The target is an RNA 2',3'-cyclic phosphodiesterase from the TACK group.

Target sequence: MGRIRTFVAVDLEDPQIAAKIGEVQRGIEATDNEVKSVELENLHITLKFLGSVDEALVPEIARALEGPDVAPFRARLFGVGAFPSVSRPRVIWVGVEEGREELIRLMRWVDSRLRRLGFPREDREPHPHLTIARVKWLRDRESLKRVLSSLLSTDFGEIEVREIRLKKSTLTPKGPIYETLASIPLRAEGD

Starting binder: MKELLELLDRFAQYSESYAKKEFKELIEEHGDLEEIREALFSLDFNENPEVIVIFYDVLDEYEQ

Backbone model:
């Protein structure tokens, strides 16, 4: 039984929002920096990265994630930022405004449940975000900074978060392939 | 390159402080900073971007 690369996430499945993100990615790519955009079918908000896990544990992980105490909610994807900063971007992301506190609650809930299986506690403050590009070489800092600064208040739209997913990541020469190992619905509002 | 990718993927699963320590030791033992940077970019850390920032910051310190 092998080991697989695993994380818990909310996937972006809204094609209109994905198309808007694609437009932003093209603007970033036009700045003559070495960047890799995230494929639109791979867009997601990570709740917890689990790393390499024994594949045999997947059913136990999925069971531990049952019953989130957060009801389905709407999340507004808003703003473009960068880690560590827009002036020194390595990871470029879309932020969350409405629904941010619910996502933070989910991230903490997931972390708490998976500690029971021996996964390390997350010590960093939760920062919900959707990665859209990574920067290998920052060759034209001013042009990229200008693009990112113009996008700080971009409204990409709302998604409805109804489930969390346990994901498998497989690295290939063309980039990662993600597979859903389990989908766990958020607790429904009353019947 | 294959072995380097496997090491970096493993390091990314550690706590930030332990990952940073192991990465510094790798740089000092391996010595080919360009190959290490290529390996970092080849790995996909979309799901754990904070560790990638740490690795690039460390690498930048050695490349000064």
């Amino acid at each position: 039984m092998g080991r697989i690369r695993t994380f818990v996430a909310v996937d972006l499945e809204d094609p209109q929002i994905a198309a808007k993100i694609g437009e932003v990615q093209r603007g970033i790519e036009a700045t003559d920096n070495e960047v890799k955009s995230v494929e639109l079918e791979n867009l997601h908000i990570t709740l917890k990265f689990l790393g390499s896990v024994d594949e045999a544990l997947v059913p136990e992980i999925a069971r531990a994630l049952e019953g989130p105490d957060v009801a389905p909610f709407r999340a507004r994807l808003f703003g473009v930022g960068a880690f560590p900063s827009v002036s020194r971007p390595r990871v470029i992301w879309v932020g969350v405004e409405e629904g941010r506190e619910e996502l933070i609650r989910l991230m903490r809930w997931v972390d708490s449940r998976l500690r029971r299986l021996g996964f390390p506690r997350e010590d960093r403050e939760p920062h919900p975000h959707l990665t859209i590009a990574r920067v290998k070489w920052l060759r034209d800092r001013e042009s990229l900074k200008r693009v990112l600064s113009s996008l700080l208040s971009t409204d990409f739209g709302e998604i409805e978060v109804r489930e969390i997913r346990l994901k498998k990541s497989t690295l290939t020469p063309k980039g990662p392939i993600y597979e859903t190992l389990a989908s766990i619905p958020l607790r429904a509002e009353g019947d | 390159m294959k072995e380097l990718l496997e090491l970096l993927d493993r390091f990314a699963q550690y706590s930030e402080s332990y990952a940073k320590k192991e990465f510094k030791e790798l740089i000092e033992e391996h010595g080919d900073l360009e190959e290490i940077r290529e390996a970092l970019f080849s790995l996909d850390f979309n799901e754990n971007p904070e560790v990638i920032v740490i690795f690039y910051d460390v690498l930048d310190e050695y490349e000064q």

All structures and outcomes here came from computation, with no affinities measured.

## Variant 1: E47Q/E50Q

The paired replacements E47Q/E50Q were predicted to boost binding. The binder's loop residue Glu47 had formed a salt bridge with target Arg5, and helical Glu50 with target Arg124. The glutamines gave up those bridges but still lay against target Phe49 and Arg124, respectively. Neutral amides may be cheaper to bury than carboxylates, though the lost bridges make the gain hard to explain. This variant became the incumbent.

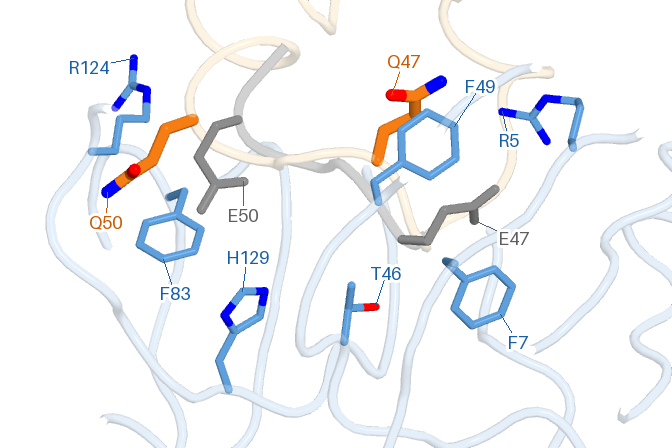
E47Q/E50Q near target Arg5, Phe49 and Arg124, with old side chains in gray, new ones in orange and target residues in blue. The close-ups each come from a single predicted structure, whose polar contacts are dashed; the discussion ignores those that don't recur across predictions.

## Variant 2: F45E

F45E was predicted to be harmless but no help. In the binder's loop, Phe45 had only grazed target Arg134, whereas Glu45 packed against Arg134 and Pro176 and formed a salt bridge with Lys36. Binder Leu43 lost its backbone hydrogen bond to Arg134, perhaps offsetting the gain. The incumbent stayed.

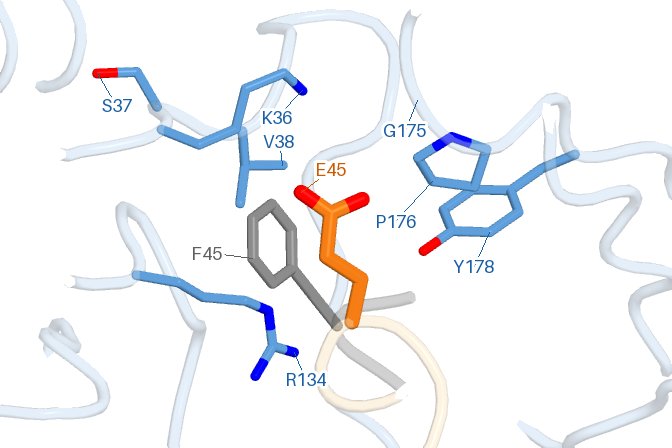
F45E with target Lys36, Arg134 and Pro176.

## Variant 3: F41Y

By the model, F41Y left the binder about as likely to bind. Phe41, in the third helix, had rested on target Lys36, Arg134, Val135 and Lys136. Tyrosine kept that packing, reached Val35 and hydrogen-bonded to the Lys36 backbone, but binder Leu43 again lost its bond to Arg134. The added hydroxyl apparently brought no net benefit and was not kept.

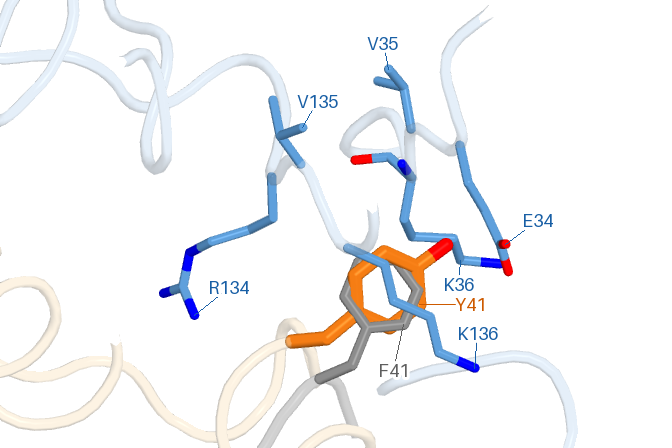
F41Y with target Val35, Lys36, Arg134, Val135 and Lys136.

## Variant 4: P49T

Predicted binding hardly moved with P49T. Pro49, in the binder's fourth helix, had packed against target Phe83, Val91 and His129. Threonine kept Val91, lost Phe83 and hydrogen-bonded to His129, plausibly an even trade of nonpolar contact for polar. The incumbent retained its proline.

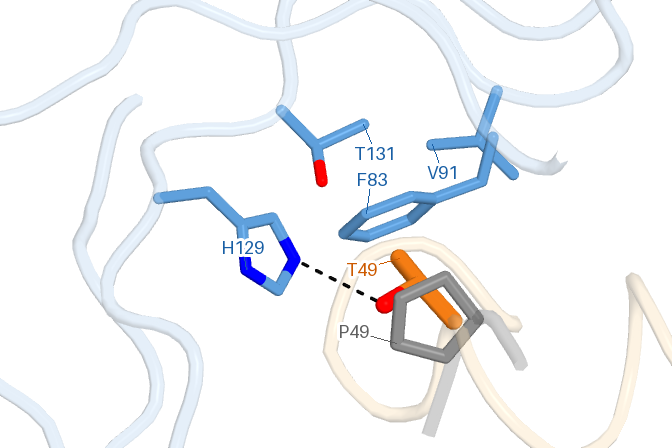
P49T with target Phe83, Val91 and His129.

## Variant 5: F41W/D60E

F41W/D60E made the binder more likely to bind, by the model. Trp41 covered the same target residues as phenylalanine, with a backbone hydrogen bond to Arg134. In the fourth helix, Asp60 had formed salt bridges with target Arg88 and Arg90, while Glu60 held only Arg90. The broad indole may suit the long aliphatic stems of lysine and arginine, but neither replacement was tested alone. Both were carried forward.

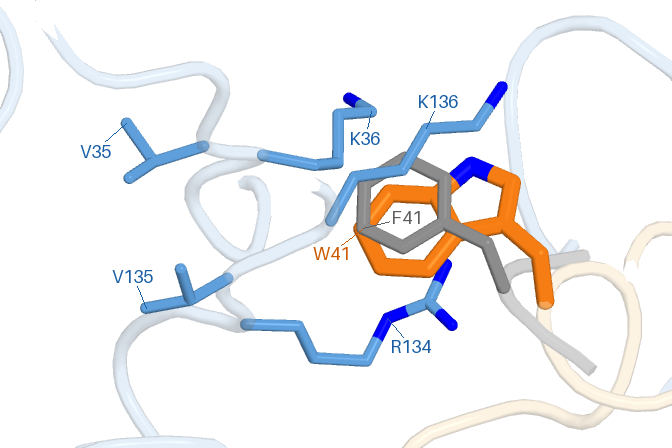
F41W with target Lys36, Arg134, Val135 and Lys136.

## Variant 6: Q13L

The model judged Q13L helpful. Gln13, in the binder's first helix, had only brushed the target around Phe49 and Leu50, whereas leucine settled against both. A nonpolar side chain probably matched this hydrophobic patch better than an amide did. Binder Asp44 also gained a hydrogen bond to target Tyr178, and the variant took over as incumbent.

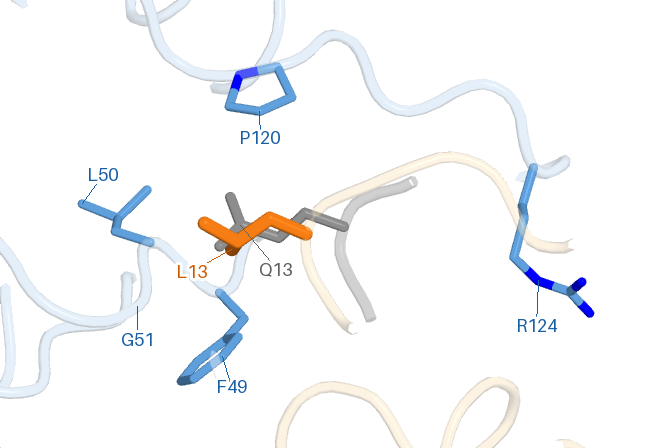
Q13L with target Phe49, Leu50 and Gly51.

## Variant 7: E16K/Y56F

E16K/Y56F was predicted to diminish binding. Lys16, in the binder's second helix, still touched target Arg124, and Phe56, in the fourth, lay on target Arg90 as tyrosine had. Exchanging an acid for a positive charge beside arginine could have been unfavorable, although the loss of the tyrosine hydroxyl may also have mattered. Neither was kept.

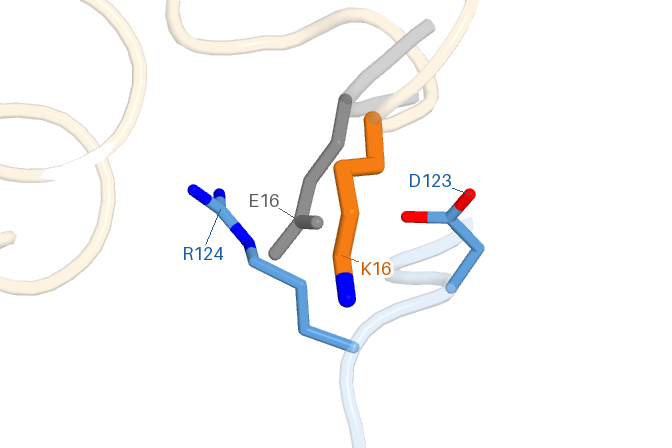
E16K with target Asp123 and Arg124.

## Variant 8: R10K/F45H/N46S

Together, R10K/F45H/N46S were predicted to be helpful. Binder position 10 had no stable target contact before or after, but the loop changed considerably. Where Phe45 had been disengaged, His45 packed against target Val38, His44, Thr131 and Tyr178, hydrogen-bonding to Tyr178 and the Asn42 backbone.

Binder Asn46 had scarcely reached the target, while Ser46 touched Phe7 and Phe49, hydrogen-bonded to Arg5 and made a backbone hydrogen bond with Thr46. These compact polar side chains may have let the loop seat more deeply, though the credit could not be divided. All three entered the incumbent.

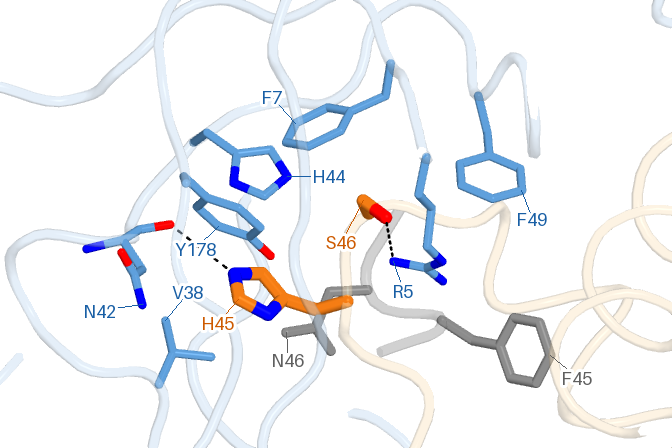
F45H/N46S with target Arg5, Phe7, Val38, Asn42, His44, Phe49 and Tyr178.

## Variant 9: W41Q/Y56F

With W41Q/Y56F, the binder was far less likely to bind, by the model. Gln41 packed on target Lys136 and hydrogen-bonded to its backbone, but abandoned Lys36, Arg134 and Val135. Binder Phe56 preserved the contact with target Arg90. The shrunken footprint at position 41 was the likelier cause, though this pair could not establish that. The incumbent stood.

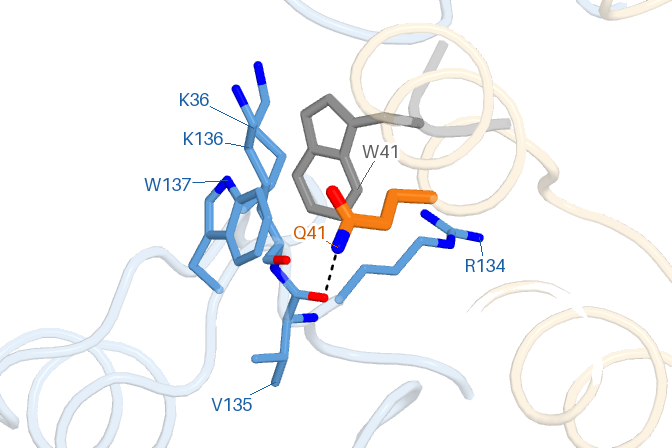
W41Q with target Lys36, Arg134, Val135 and Lys136.

## Variant 10: W41H

On its own, W41H was predicted to be very harmful. Of tryptophan's target partners, histidine retained only Lys136, and binder His45 lost its hydrogen bonds to target Asn42 and Tyr178. A small polar ring seemed unable to cover the surface that phenylalanine, tyrosine and tryptophan had all spanned. Trp41 remained.

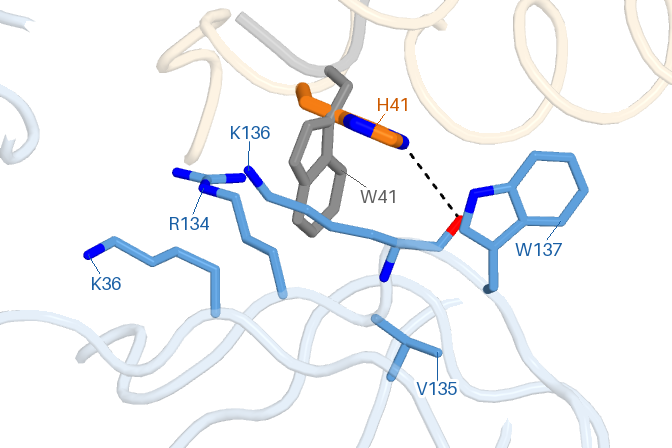
W41H with target Lys36, Arg134, Val135 and Lys136.

## Variant 11: L13F/V53F

Predicted binding fell sharply with L13F/V53F. Binder Phe13 left leucine's place on target Phe49 and Leu50 for Gly51 and Pro120. In the fourth helix, Phe53 kept valine's contacts with target Phe83, Pro84 and Arg90 and added Val91. Either ring may have been too bulky to fit without shifting its helix. Both were discarded.

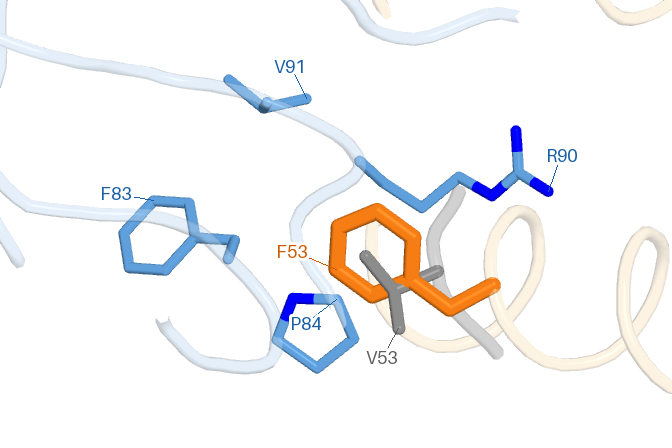
V53F with target Phe83, Pro84, Arg90 and Val91.

## Variant 12: E16P/D57E

E16P/D57E was predicted to diminish binding greatly. Direct contacts explained little, since binder Pro16 still touched target Arg124 and Glu57 kept aspartate's salt bridge to target Arg88. Proline removed a negative charge and may have strained the helical backbone. Farther away, binder Leu43 and Asp44 lost hydrogen bonds to target Arg134 and Tyr178. The incumbent was unchanged.

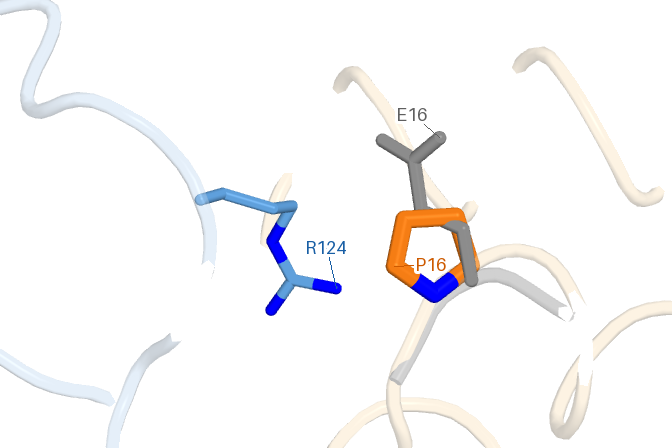
E16P with target Arg124.

## Variant 13: D9E/R37A

The model rated D9E/R37A as strongly harmful. In the binder's first helix, Glu9 kept the salt bridge to target Arg5 but lost aspartate's packing on Phe49. In the third, Ala37 no longer reached target Trp137. Arg37 had sat near the like charge of target Arg90, so any relief from repulsion was apparently outweighed, perhaps by the lost packing. The pair was dropped.

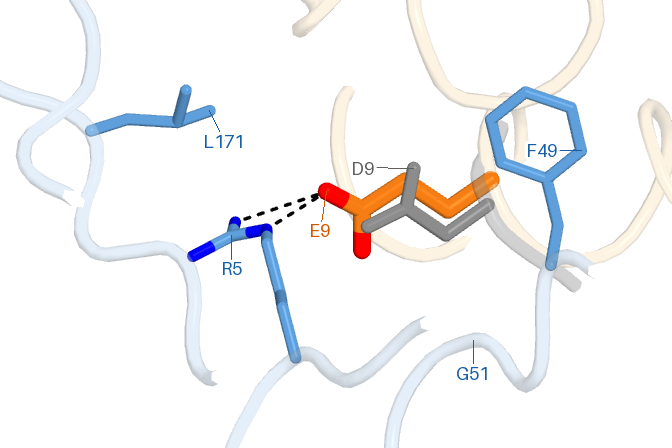
D9E with target Arg5 and Phe49.

## Variant 14: S42W/N48E/E60Y

S42W/N48E/E60Y made the binder much less likely to bind, by the model. Binder Ser42 had hardly touched target Leu171, while Trp42 packed on Leu171, Thr172 and Pro173. In the loop, Glu48 turned asparagine's contact with target Arg124 into a salt bridge but approached the negative charge of Glu122. Binder Tyr60 forfeited the bridge to target Arg90. The electrostatic costs may have exceeded the gains, and none of these replacements was retained.

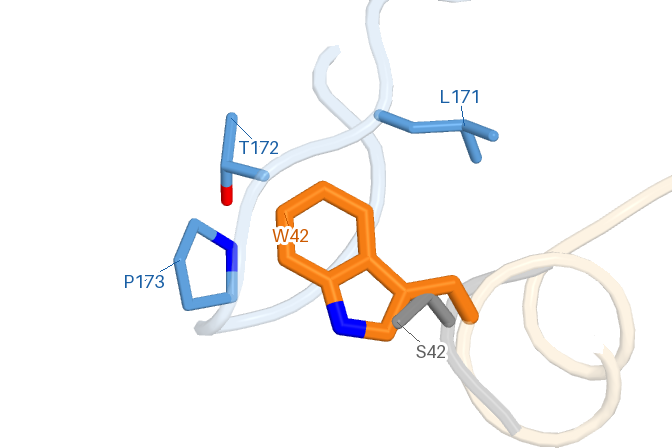
S42W with target Leu171, Thr172 and Pro173.

## Variant 15: R37M/D57Y

A large drop in binding was predicted for R37M/D57Y. Binder Met37 still packed on target Trp137, without a positive charge near Arg90. Binder Tyr57 exchanged the salt bridge with target Arg88 for packing on Pro84 and Arg88. Losing that charge pair may have hurt, but methionine could also have been a poor substitute for arginine against an aromatic ring. The incumbent held.

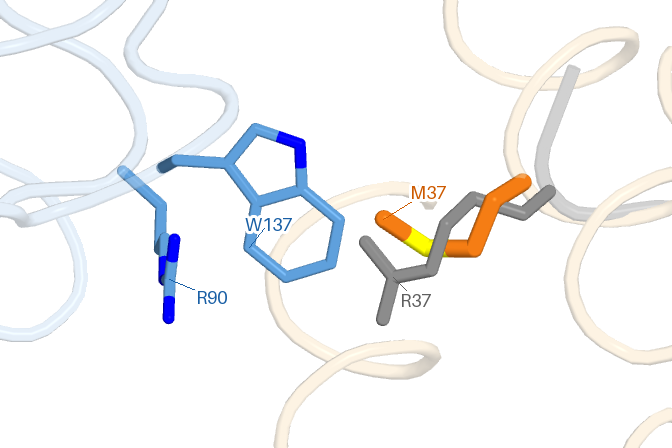
R37M with target Arg90 and Trp137.

## Variant 16: A12L

A12L was predicted to boost binding. Ala12, in the binder's first helix, had made a backbone hydrogen bond with target Arg124. Leucine instead packed on target Phe49, probably extending the hydrophobic cover provided by binder Leu13. Binder Gln47 also gained contact with target Phe7, while Asp44 lost its salt bridge to target Arg5. The replacement was kept.

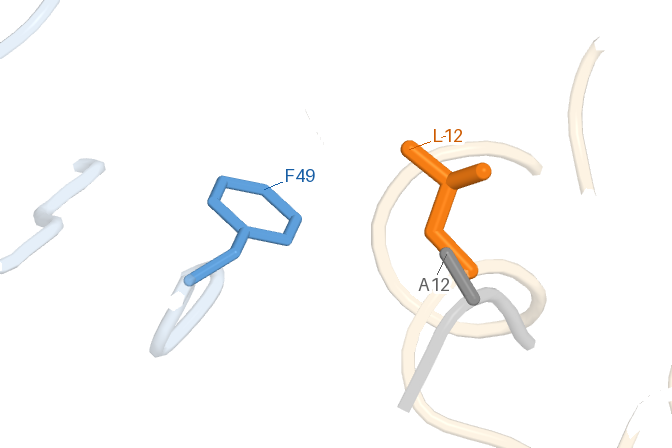
A12L with target Phe49.

## The resulting binder

That variant was the best overall, with a confidently modelled interface and a far better chance of binding than the start, by the model. It carried R10K/A12L/Q13L/F41W/F45H/N46S/E47Q/E50Q/D60E.

Final sequence: MKELLELLDKFLLYSESYAKKEFKELIEEHGDLEEIREALWSLDHSQNPQVIVIFYDVLEEYEQ

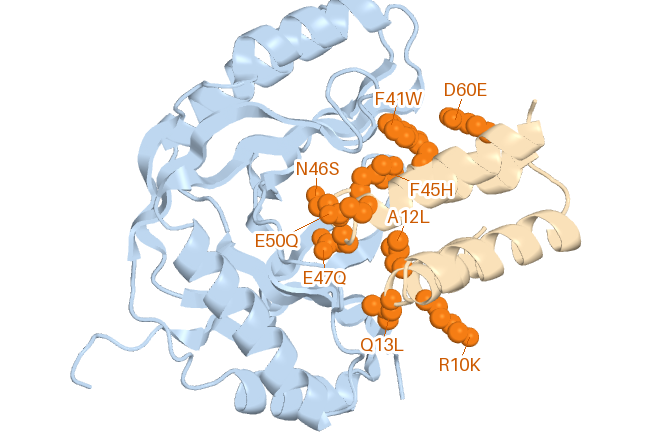
The final complex, with the target in pale blue, the binder in pale orange and side chains that differ from the start as orange spheres.

The predictions favored a large aromatic at binder position 41, spanning target Lys36 and Arg134 through Lys136, and leucines at binder positions 12 and 13 against target Phe49. The best design also placed compact, nonpolar Pro49 and Val53 on target Phe83, although threonine was tolerated at 49.

The favored loop was polar, with His45, Ser46 and Gln47 all introduced in combinations. In the final model, Gln47 hydrogen-bonded to target His44 and Thr46, and binder Leu43 and Asp44 to target Arg134 and Tyr178. Acids at binder positions 9, 16, 57 and 60 paired with target Arg5, Arg124, Arg88 and Arg90, respectively, while binder Arg37 lay on target Trp137.

The clearest thing to avoid, by the model, was a smaller polar residue at binder position 41. Evidence from combined replacements also argued against phenylalanines at 13 and 53, replacing Arg37, and removing the acids at 16, 57 or 60. Extra salt bridges or hydrogen bonds did not reliably improve predicted binding.